The starting design is an 87-residue minibinder against HisH, a subunit of bacterial imidazole glycerol phosphate synthase, and it sits with its second and third helices against the target. All structures here are computed, and the effects on binding are estimates that no experiment has checked.

Target sequence: MIAIIKYKAGNIASVSNALDRLGAHYYFAQSAQELESAKAVIFPGVGHAKTAMDSLKELGIDEWLKTTRKPVLGICVGMQLMYEGSTEGDTKGLGIIPGYLKKFDSEIDKVPHMGWNTIKKLKEHHLIHGLEDKKHLYFVHSFYAPVSEYTIAEGNYITPFSAVVAKDNFMGVQFHPEKSGSVGSKVLQNFLDLVYSQKK

Starting binder sequence: MLQYIIPVIPIIIKFIKYLKSGGKEKRRLHKEVYDDVDDLLDEYQDDLNRVLDKIKASKGKDRKELKKEYRLINILGQVLKMVQDNL

Structure prediction before any mutation:
Amino acid sequence: MIAIIKYKAGNIASVSNALDRLGAHYYFAQSAQELESAKAVIFPGVGHAKTAMDSLKELGIDEWLKTTRKPVLGICVGMQLMYEGSTEGDTKGLGIIPGYLKKFDSEIDKVPHMGWNTIKKLKEHHLIHGLEDKKHLYFVHSFYAPVSEYTIAEGNYITPFSAVVAKDNFMGVQFHPEKSGSVGSKVLQNFLDLVYSQKK
Amino acid sequence: MLQYIIPVIPIIIKFIKYLKSGGKEKRRLHKEVYDDVDDLLDEYQDDLNRVLDKIKASKGKDRKELKKEYRLINILGQVLKMVQDNL
Repeated sequence: MIAIIKYKAGNIASVSNALDRLGAHYYFAQSAQELESAKAVIFPGVGHAKTAMDSLKELGIDEWLKTTRKPVLGICVGMQLMYEGSTEGDTKGLGIIPGYLKKFDSEIDKVPHMGWNTIKKLKEHHLIHGLEDKKHLYFVHSFYAPVSEYTIAEGNYITPFSAVVAKDNFMGVQFHPEKSGSVGSKVLQNFLDLVYSQKK
Repeated sequence: MLQYIIPVIPIIIKFIKYLKSGGKEKRRLHKEVYDDVDDLLDEYQDDLNRVLDKIKASKGKDRKELKKEYRLINILGQVLKMVQDNL
């Protein structure tokens, strides 16, 4: 069973719809105890980073996320909160992945980065297995993680940024796979395959 | 340019009908509009890639016109996502 974190910043409807199409079994979790029962966790997020972190702390989920060894997929704000912090509201994040989020320079082009764009694979990883570089994914974000050693695939808008990241059991995507059509569904299926292949 | 706009029209018409409907018809239209959006977005994937390849091989006025085409397809994709998000 996959747990989807249900908190104030989690837009869970689109994610659950996408999992339903893939035939996956999932439930919503609002506590560390409920998360501990899952095989893997989807950590969605939209909106303001500070509101999201405050909600996680209120539920006690922030401490569980920092220490779990279960596979975790962070989506958009969920990925960003895995970092040390963000200039968005001077938010301190979970500190799982080294680095800080930065805002795109609006003097160069429109902010937010909004629309369909490609990614470039930098490393092999199961999460993006079979995903071609020319495929477009849906992005909507004003803040980005700079490219680092944890970057599996980069996007390019104003500057290169981390589109897909991984560190140990933690994975993150800046785009919305639940809103990216068949290409996004491939990413979600790869996550499910990673989770359920360990069962055997 | 019209080739990208024309397929959106029947989806918008169905969406408007969905907003005015109820019961069984509303559930049927929900699925139809949702699937139509997904199908067109998949077609737009190929269009975006094709135009992007042409941009990379182009210069001057031709490149500027191709960038407008790429931007139009991208904007239409955003409109389709807004329709889908409001189902």

Binder helix 2 runs from target R21 past S182 to the loop carrying K134 and H136. Helix 3 covers the target strand from M114 to W116 and reaches target K179. Every edit is to the binder, and each candidate is built on and compared with the current lead, initially the starting design.

## Candidate 1: L52D

L52, on helix 2, only grazes target T118. With aspartate there, predicted affinity is essentially unchanged, and the edit is not kept. D52 makes no consistent contact, so this position probably contributes little.

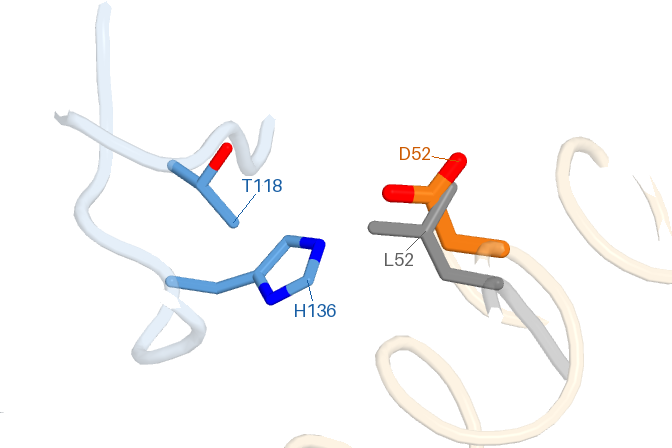
L52D beside target T118 and H136, with the old side chain gray, the new one orange and target residues blue. Only one of the repeated predictions is pictured each time, with dashes for its possible hydrogen bonds; the text counts only contacts that most of the models share.

## Candidate 2: D85P

D85, on helix 3, forms a salt bridge with target K179. The proline variant ranks lower and is dropped. It cannot be placed reliably on the target, so its contacts are unknown. Proline removes the negative charge and tends to disrupt helices, and either effect could be responsible.

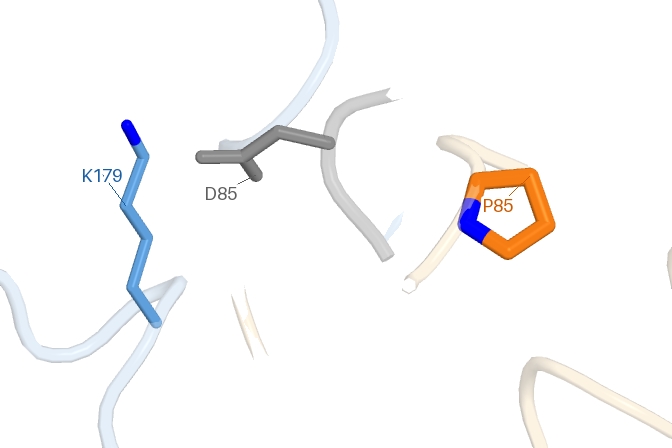
D85P near target K179, with the variant laid onto the earlier design's pose.

## Candidate 3: Y34R

Y34, on helix 2, lies against target R21 and hydrogen-bonds to it. Arginine here gives a poorer predicted binder, so tyrosine stays. The variant's placement is uncertain, but setting a positive charge beside a target arginine is a plausible cause.

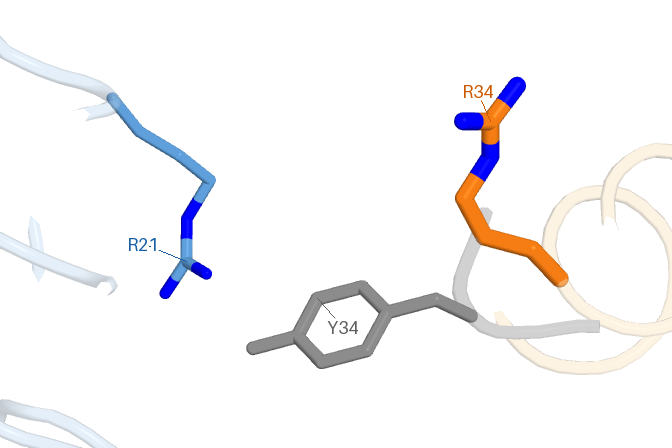
Y34R next to target R21.

## Candidate 4: D38F

D38, on helix 2, has no stable contact with the target. With phenylalanine in its place, predicted affinity rises sharply, and this becomes the current lead.

F38 rests against target R21, G181 and S182. Nearby, binder Y34 now touches target N17, binder D35 pairs with target R21, and binder D42 bonds to the backbone of target S182. Binder N49 loses its bond to the backbone of target K134. The ring likely fills space that aspartate left open, lying against the arginine and a loop where glycine allows a close approach.

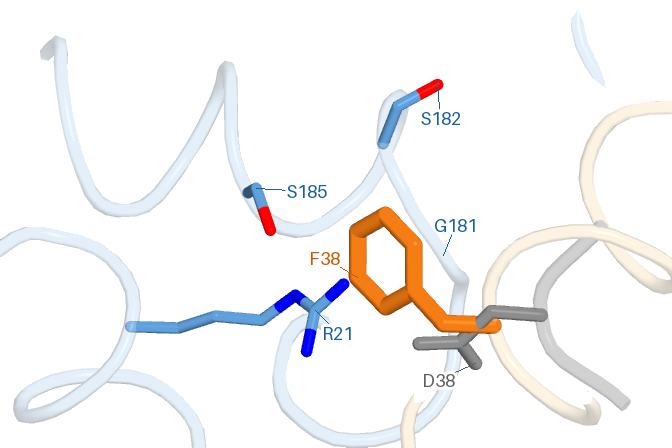
D38F with target R21, G181, S182 and S185.

## Candidate 5: Q45T

Q45, on helix 2, touches target K135, H136 and V183, and hydrogen-bonds to both the backbone and side chain of H136. Threonine is expected to hurt badly and is rejected. No dependable binding arrangement emerges. Its short, branched side chain may be unable to reach the target backbone, and it is also less comfortable in a helix.

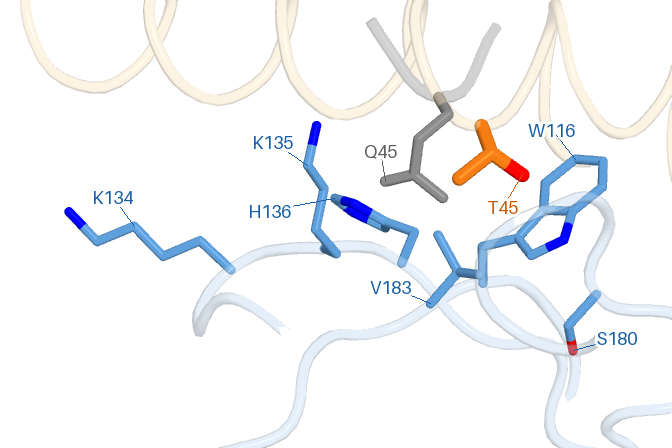
Q45T among target W116, K134, K135, H136, S180 and V183.

## Candidate 6: Q45N

This edit shortens the same glutamine, bonded to target H136, by one methylene. The candidate ranks far higher and takes over as the current lead.

N45 still touches H136 and bonds to its backbone. Binder D46 gains a salt bridge with target K135, and binder N49 regains its bond to the backbone of target K134. A shorter amide may preserve the backbone bond while letting the helix settle closer to this loop.

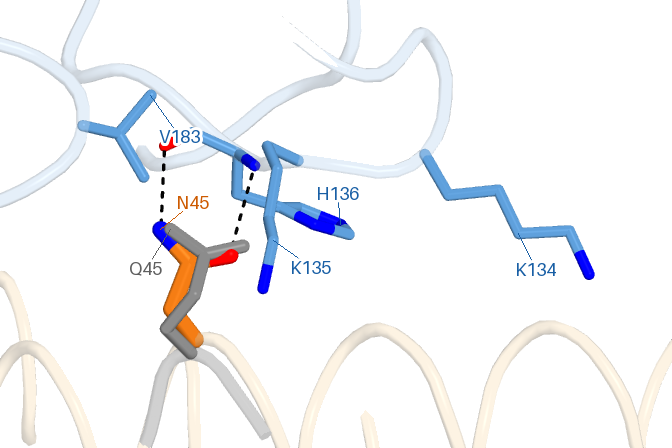
Q45N with target K134, K135, H136 and V183.

## Candidate 7: L87R

L87, in the loop at the binder's C terminus, makes no lasting target contact. Predicted affinity falls with arginine, so leucine remains. R87 reaches target A13, but binder N49 loses its hydrogen bonds to target H136 and the K134 backbone. The new contact may shift the binder at the expense of that distant patch.

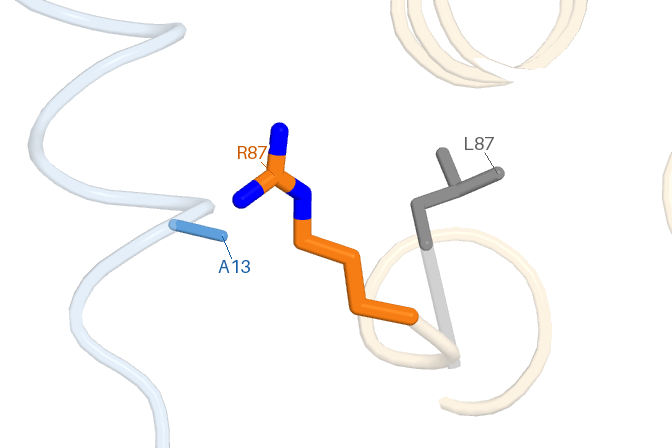
L87R near target A13, with the old binder laid onto the new pose.

## Candidate 8: F38E

Glutamate replaces the helix 2 ring that lies against target R21, G181 and S182. The result is a much poorer predicted binder and is set aside. E38 only brushes G181, with no salt bridge to R21, and binder Y34 loses target N17. As with the original aspartate, an acid seems unable to supply the broad packing surface this site favors.

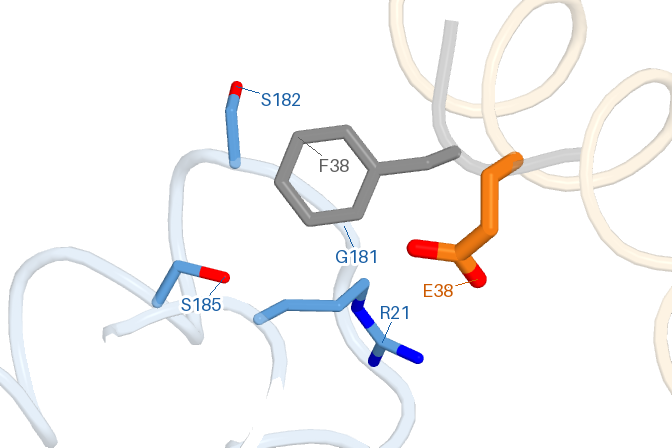
F38E with target R21, G181, S182 and S185.

## Candidate 9: N49S

N49, on helix 2, touches target K134 and hydrogen-bonds to its backbone and to target H136. Serine is expected to help, and the edit joins the current lead. S49 keeps the K134 backbone bond and gives up the one to H136. A smaller donor may fit the loop more easily, though the contacts alone do not explain the gain.

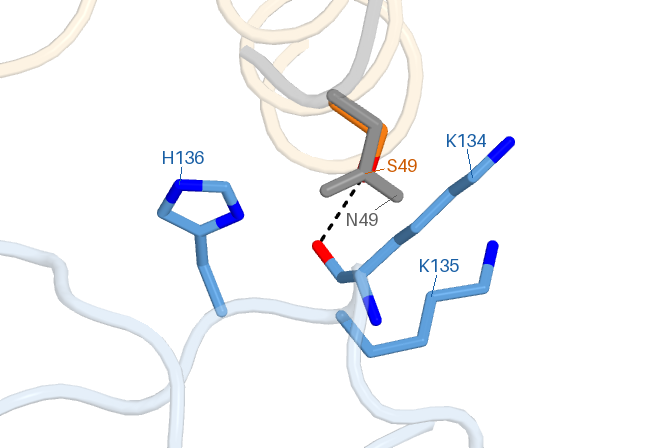
N49S beside target K134, K135 and H136.

## Candidate 10: G77Y

G77, on helix 3, makes only glancing contact with target W116. With tyrosine, predicted affinity falls steeply, and glycine is retained.

Y77 lies against target W116 and Y138 and bonds to the backbone of target K179. However, binder N74 and Q78 both lose target G115, and binder K81 loses its packing with K179. The bulky ring probably props helix 3 away from the strand, costing more than it adds.

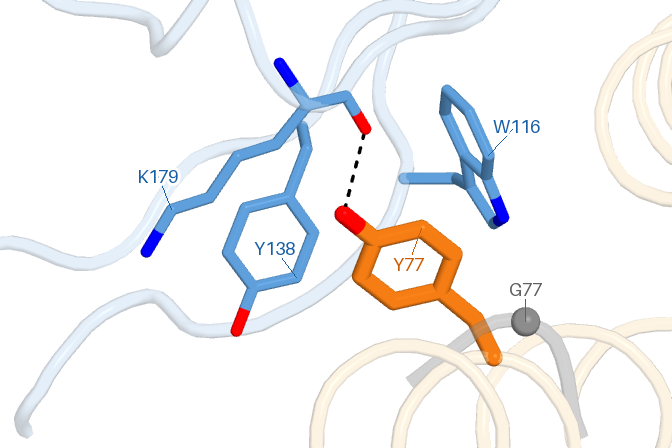
G77Y among target W116, Y138 and K179.

## Candidate 11: L41I

L41, on helix 2, sits against target W116. The isoleucine variant ranks about level, leaving the current lead unchanged. I41 touches the same tryptophan, suggesting that the branching of the side chain matters little here.

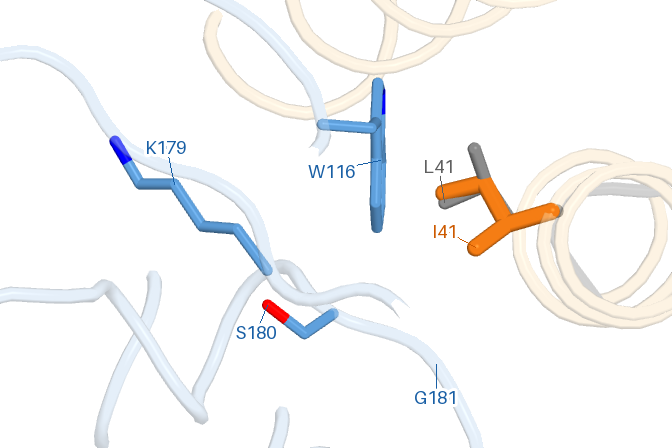
L41I with target W116, K179, S180 and G181.

## Candidate 12: L41D

The same leucine against target W116 now becomes aspartate. This candidate is a better predicted binder and becomes the current lead.

D41 still touches W116, while the contacts of helix 3 change. Binder Q78 gains a bond to the backbone of target M114. Binder K81 now lies against W116 and bonds to the backbone of target K179, and the two lysines' charges are no longer close. Unlike leucine or isoleucine, the small acid may steer K81 into a more favorable position.

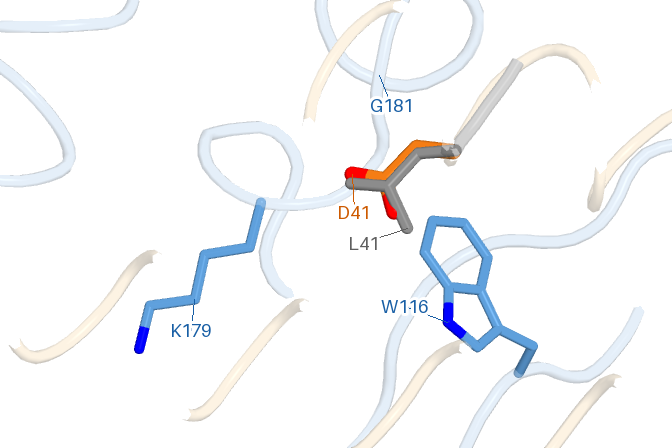
L41D with target W116, K179 and G181.

## Candidate 13: D35E

D35, on helix 2, forms a salt bridge with target R21. Predicted affinity holds steady with glutamate, and the edit is not carried forward. E35 makes the same bridge, so either length of acid appears adequate.

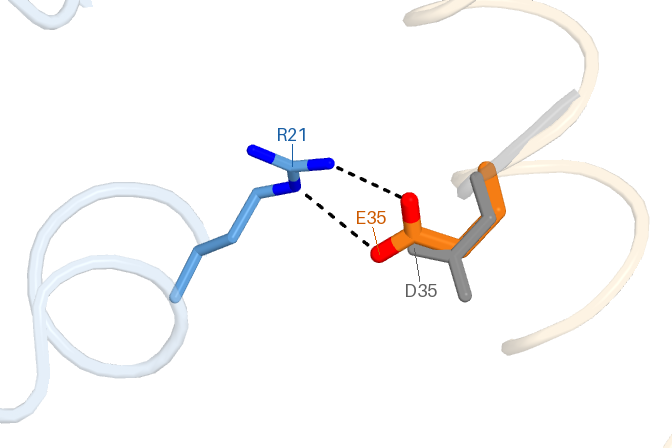
D35E next to target R21.

## Candidate 14: F38R

Arginine replaces the binder phenylalanine resting on target R21, G181 and S182. The candidate ranks far lower and is discarded. R38 brings its positive charge close to R21. Binder Y34 gains packing with R21, while binder Q78 loses target G115. Repulsion and the loss of the ring's packing probably both contribute.

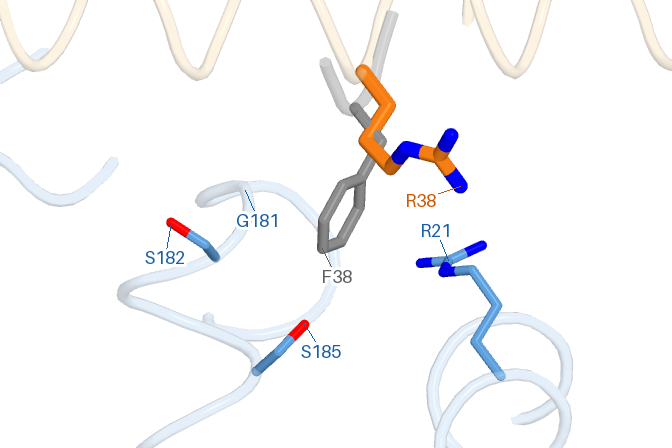
F38R with target R21, G181, S182 and S185.

## Candidate 15: F38Y

This edit adds a hydroxyl to the same ring over target R21, G181 and S182. Predicted affinity is about the same, so phenylalanine stays. Y38 keeps that packing and adds hydrogen bonds to target S185 and the S182 backbone. The ring seems to be what counts, with the new bonds perhaps only repaying the cost of taking the hydroxyl out of water.

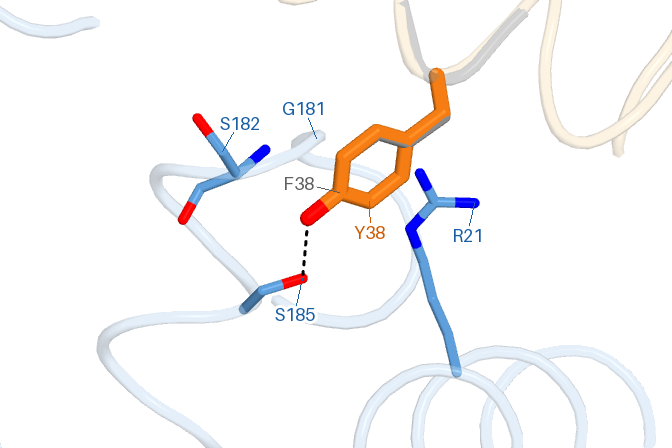
F38Y with target R21, G181, S182 and S185.

## The resulting design

The best design overall is candidate 12, carrying D38F, L41D, Q45N and N49S. It ranks far higher than the start, and its interface is predicted with confidence.

Final binder sequence: MLQYIIPVIPIIIKFIKYLKSGGKEKRRLHKEVYDDVFDLDDEYNDDLSRVLDKIKASKGKDRKELKKEYRLINILGQVLKMVQDNL

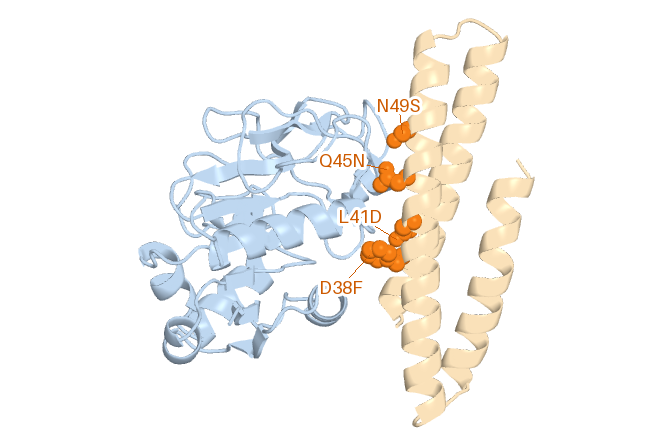
The whole final complex, with the target pale blue, the binder pale orange and side chains that differ from the start as orange spheres.

On binder helix 2, the predictions most strongly favor an aromatic ring at 38, against target R21, G181 and S182, and asparagine at 45, bonded to the backbone of target H136. They also favor tyrosine over arginine at 34, aspartate at 41 beside target W116, and serine at 49 for the backbone of target K134. Either acid serves at 35. Binder D42 and D46 engage target S182 and K135 respectively, though neither is varied.

On helix 3, the models favor glycine over a bulky ring at 77, and aspartate over proline at 85, opposite target K179. Binder Y70 meets target H136, while binder N74, Q78 and K81 bond to the backbones of target W116, M114 and K179. These positions are also unvaried, but they fit a pattern of polar side chains reaching exposed target backbone.

The predictions argue against a charge of either sign at binder position 38, threonine at 45 and arginine at 87. More generally, they disfavor adding a contact where it displaces those already holding the two helices against the target.